The target was a dirigent protein from a commelinid plant, or possibly one domain of it.

Target sequence: MATVTTTISSLLFGMLLPSLFLPTCGLTNAKTQAHFSKPAHMKLRQKVSHLHFFFHDVVSGRNATAMPVTDPVMPLPSSFGKTVMMDDLLTEGPEPTSKPVGRAQGMYAFAAQQELGLLMVMNLVFTEGKYNGSVLTVLGRNPVLHRVREMPVVGGSGLFRFARGYAQAQTHWFNPNTGDAIVEYNAYVLHY

Starting design, a 64-residue minibinder: KERDEDAEKFFELQKQMLKFFVKQFKKMAKKNGMSKEVLKNAKKQFKKMYKQIKEEAKEEKEER

The site combined target strand residues F110 and T171 to F174 with loops around P75 to P77, Q114 to L116, V144 to R147 and P176 to T178. The binder met it with two helices. All structures and outcomes here were computed, and none was confirmed by experiment.

## Step 1: positions 20, 28 and 46

The complex bearing F20→I, M28→T and F46→I was predicted to be far looser than with the starting design. F20 had lain against target F174, P176, T178 and G179, whereas isoleucine reached only F174 and P176. Binder K23 also lost its hydrogen bond to target N177. T28 and I46 kept their proline contacts, making the missing ring at 20 a plausible, though not isolated, cause.

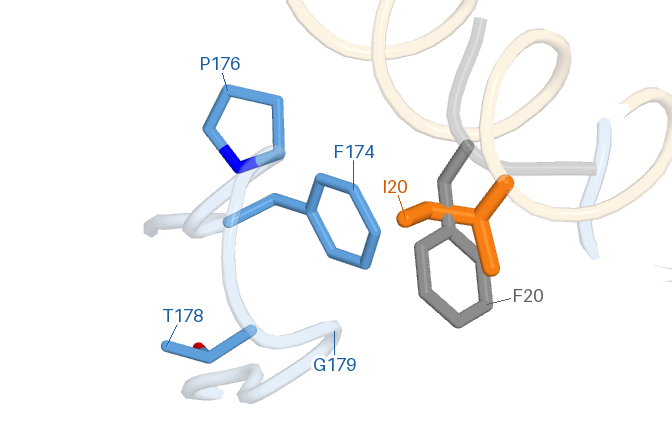
F20→I beside target F174, P176, T178 and G179, with the old side chain gray, the new one orange and target residues blue. In every panel, a dashed line is a polar contact in that particular model; the text goes by what most predictions agree on, which may be fewer bonds.

## Step 2: positions 20, 21 and 56

The F20→L, F21→Y and E56→Q substitutions sharply reduced predicted affinity. L20 retained only target F174, and the K23 hydrogen bond disappeared again. Y21 still met target F110 and L116, but brought a hydroxyl to a nonpolar patch. Q56 bonded to the backbone of target L145 and R147 but no longer packed against R147.

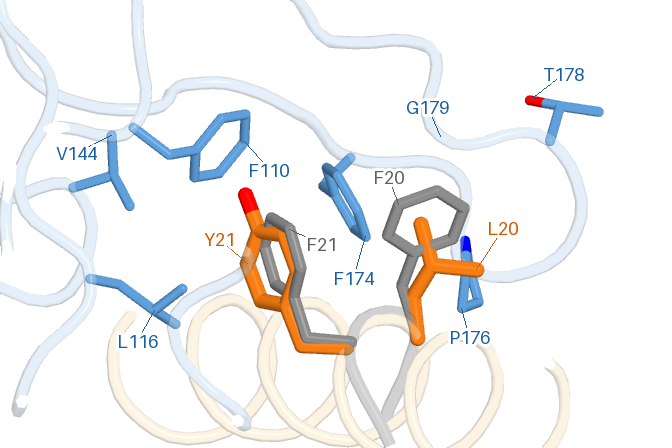
F20→L and F21→Y with target F110, L116, F174 and P176.

## Step 3: positions 13, 23 and 56

For L13→F, K23→A and E56→D, the predicted effect on binding was strongly unfavorable. F13 kept target H172 and W173 and added T171. Alanine, however, could not bond to target N177, and the shorter D56 lost its hold on target H146 and R147. Those losses may have outweighed any extra packing.

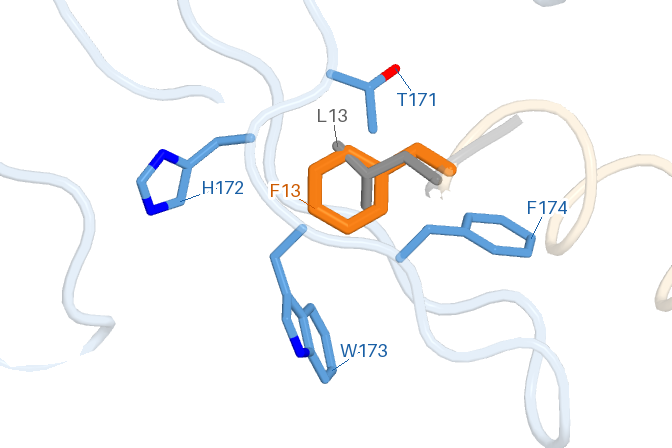
L13→F with target T171, H172 and W173.

## Step 4: positions 14, 17 and 46

Introducing Q14→L, M17→Y and F46→V brought a steep decline in modelled binding. L14 still touched target L145 but could not make glutamine's hydrogen bonds to the V144 and L145 backbone, perhaps leaving those groups unsatisfied. Y17 gained a hydrogen bond to target T171 and V46 stayed on target P77, without rescuing the design.

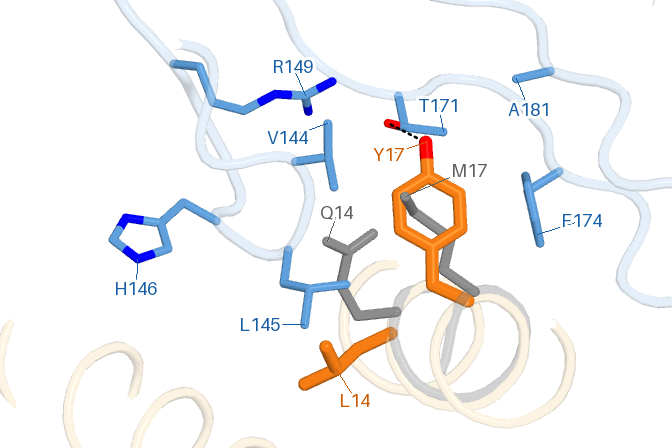
M17→Y and Q14→L with target V144, L145, T171 and F174.

## Step 5: positions 6, 10 and 17

Under D6→R, F10→S and M17→I, predicted affinity went up, and all three were carried forward. I17 kept target T171 and F174 while exchanging V144 for L145, which binder L18 now touched too. Better hydrophobic cover of L145 may explain the gain. The other contacts offered no clear reason: S10 kept target R147 but lost H146, and R6 put a like charge near R147.

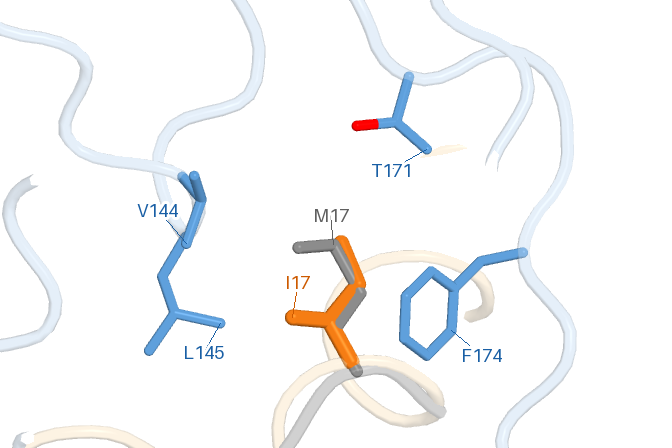
M17→I with target V144, L145, T171 and F174.

## Step 6: positions 13, 25 and 34

For L13→R, F25→W and M34→W, predicted binding was lower than for the best design so far. R13 bonded to the target T171 backbone but gave up W173. W25 kept target P77 and lost L76, and although W34 stayed on target P75, binder M28 left it. The larger side chains apparently fitted these nonpolar surfaces less well.

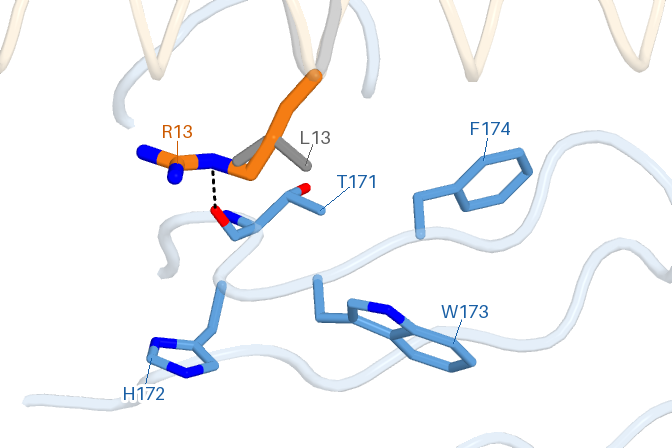
L13→R with target T171, H172 and W173.

## Step 7: positions 25, 46 and 60

With F25→K, F46→S and E60→W, the modelled complex was much looser. Both phenylalanines had rested on target P77, and aromatic faces suit proline rings. K25 still lay along that loop but brought a charge, while S46 only grazed it. W60 replaced a salt bridge to target R147 with packing alone.

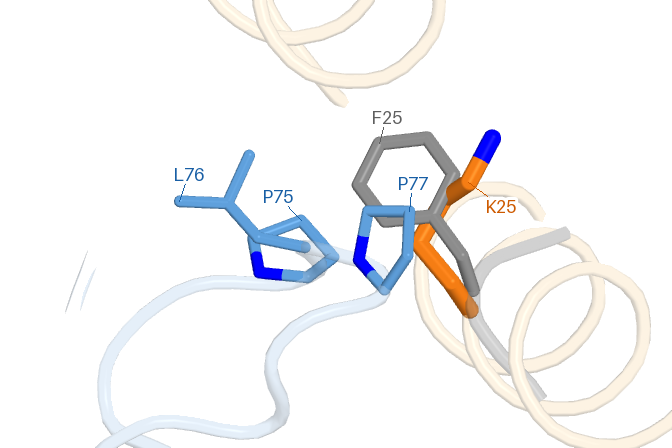
F25→K with target P75, L76 and P77.

## Step 8: positions 17, 21 and 46

The I17→T, F21→L and F46→M substitutions greatly reduced computed affinity. The smaller, more polar T17 lost target T171, L21 kept target L116 but no longer reached F110, and binder L18 came off target L145. M46 remained on target P77. The likeliest reading was a thinner hydrophobic face on the first helix.

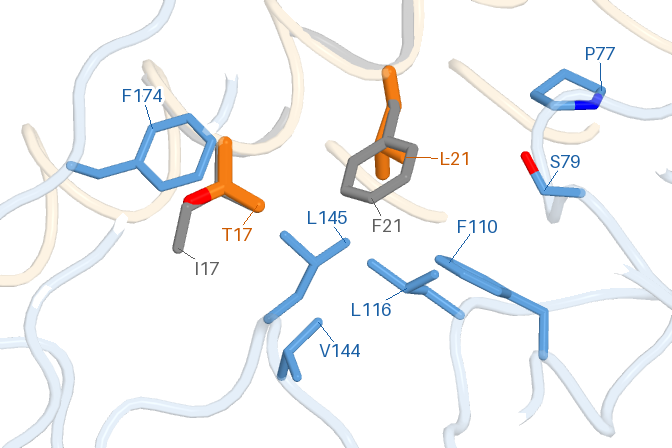
I17→T and F21→L with target F110, L116, L145 and F174.

## Step 9: positions 20, 21 and 45

The prediction for F20→I, F21→V and Q45→F was strongly unfavorable. F45 traded a hydrogen bond to target Q114 for broad packing across P77, S78 and Q114 to L116. Meanwhile I20 kept only target F174, V21 kept only target L116, and the K23 bond broke. A new ring on the second helix seemingly could not replace those taken from the first.

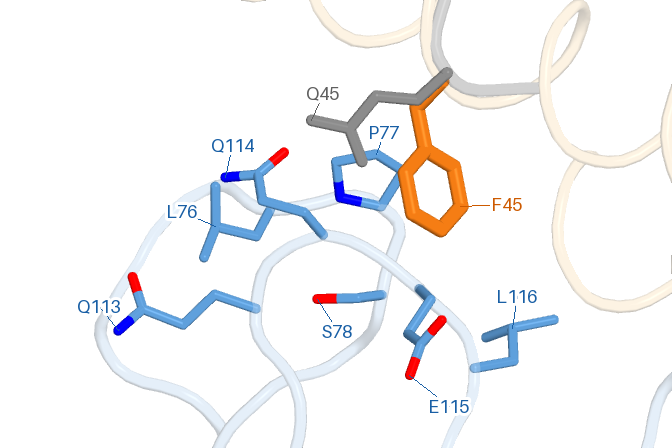
Q45→F with target P77, S78, Q114, E115 and L116.

## Step 10: positions 7, 14 and 18

Introducing A7→I, Q14→N and L18→I improved predicted binding, and this became the best design so far. Where alanine had made no lasting contact, I7 leaned on target R147, whose side chain has a nonpolar stem. N14 preserved the hydrogen bond to the target L145 backbone, and I18 stayed against L145. The added packing may have helped, but contacts also shifted elsewhere, with binder E56 losing its backbone bond to R147, so no single substitution could be credited.

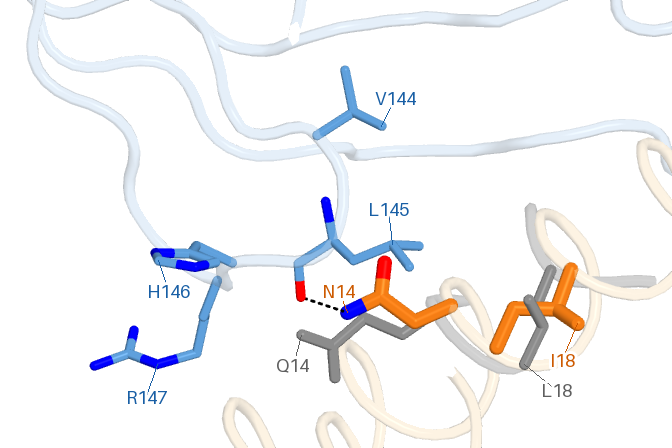
Q14→N and L18→I with target V144, L145, H146 and R147.

## Step 11: positions 45, 49 and 56

Under Q45→E, M49→R and E56→Q, computed affinity went down. R49 formed a salt bridge with target E115 but abandoned methionine's packing on P77, L116 and L145. E45 lost the hydrogen bonds to target S78 and Q114, and position 56 went from marginal contact to none that persisted. The ion pair seemed a poor exchange.

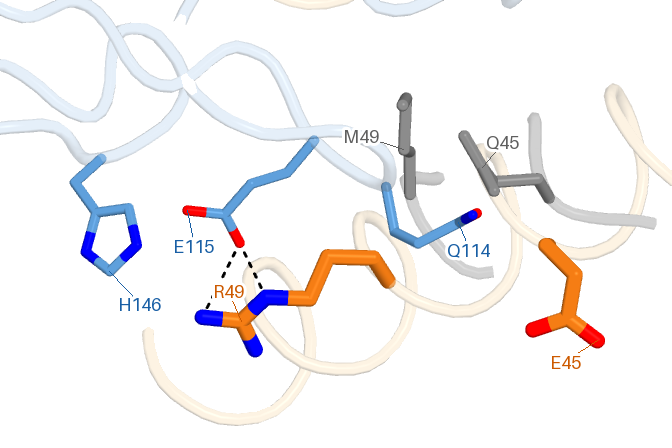
M49→R and Q45→E with target Q114, E115 and H146, the old binder overlaid on the new pose.

## Step 12: positions 7, 13 and 46

For I7→E, L13→Q and F46→N, predicted binding was far lower. Despite its complementary charge, E7 only brushed target R147. Q13 bonded to the target H172 backbone but lost packing on H172 and W173, and N46 let go of target P77. Each substitution made a hydrophobic contact residue polar, which probably accounted for the drop.

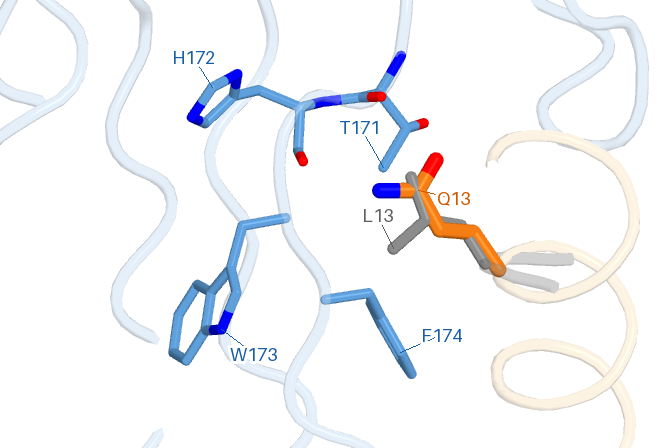
L13→Q with target T171, H172 and W173.

## Step 13: positions 13, 42 and 53

The complex bearing L13→I, A42→G and I53→V was predicted to be about as tight as with the best design so far, which was retained. I13 lost target W173, G42 scarcely reached target P77, and V53 still met target L145. These modest changes added no polar side chains and appeared tolerable together.

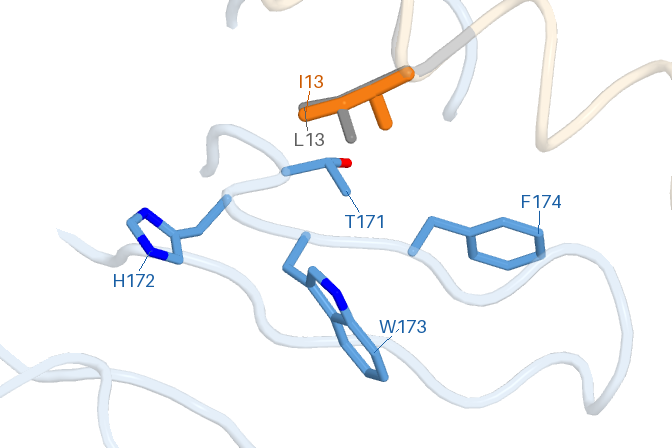
L13→I with target T171, H172 and W173.

## Step 14: positions 28, 32 and 50

The M28→L, N32→K and Y50→K substitutions were roughly neutral for predicted affinity and were not kept. Leucine took over methionine's nonpolar contact with target P75. K32 only skimmed target P72 and V73, and position 50 had no stable contact before or after, so little changed at the interface.

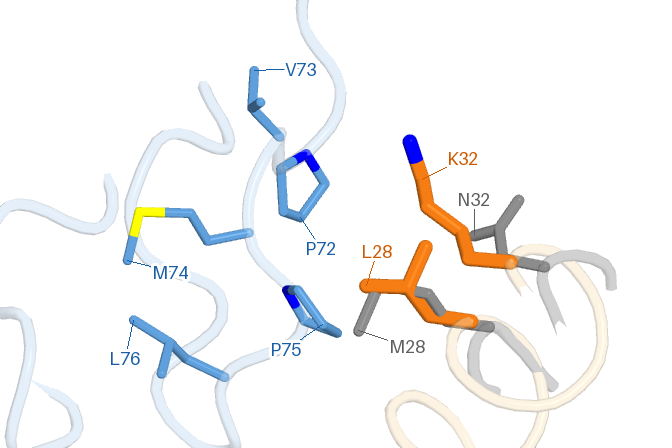
M28→L and N32→K with target P72, V73 and P75.

## Step 15: positions 16, 28 and 60

The predicted effect of Q16→M, M28→L and E60→D was about neutral, and they were not adopted. M16 lay on target P176 as glutamine had, L28 kept target P75 and added P72, and the shorter D60 preserved the salt bridge to target R147. Each replacement seemed able to do its predecessor's job.

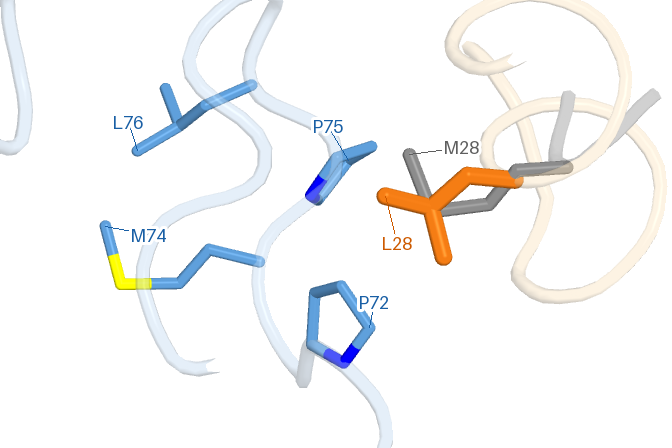
M28→L with target P72, M74, P75 and L76.

## The final design and what the predictions favored

The best design overall came from step 10 and carried D6→R, A7→I, F10→S, Q14→N, M17→I and L18→I, all on the first helix. It was predicted to bind far better than the start.

Final sequence: KERDERIEKSFELNKQIIKFFVKQFKKMAKKNGMSKEVLKNAKKQFKKMYKQIKEEAKEEKEER

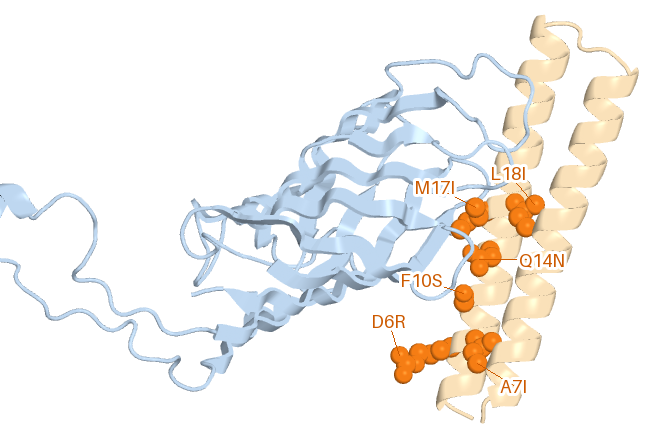
The whole final complex, with the target pale blue, the binder pale orange and side chains that differ from the start as orange spheres.

Because substitutions always came in groups, the preferences at single positions remain inferences. The predictions favored phenylalanines at binder position 20 against target F174 and the following loop, at 21 against target F110 and L116, and at 25 and 46 around target P77. They favored aliphatic side chains alongside: leucine or isoleucine at 13 on the target strand, isoleucine at 7 on target R147, and I17, I18, M49 and isoleucine or valine at 53 around target L145.

The favored polar residues were an amide at 14 for the target L145 backbone, K23 for target N177, Q45 for target S78 and Q114, and an acid at 60 for target R147. Positions 16, 32 and 50 tolerated the changes tried, and 28 accepted leucine. The predictions argued against replacing those four phenylalanines or E56, removing the hydrogen-bonding groups at 14 and 23, and putting polar or charged groups at 13, 17 or 49, even where they made a new hydrogen bond or salt bridge.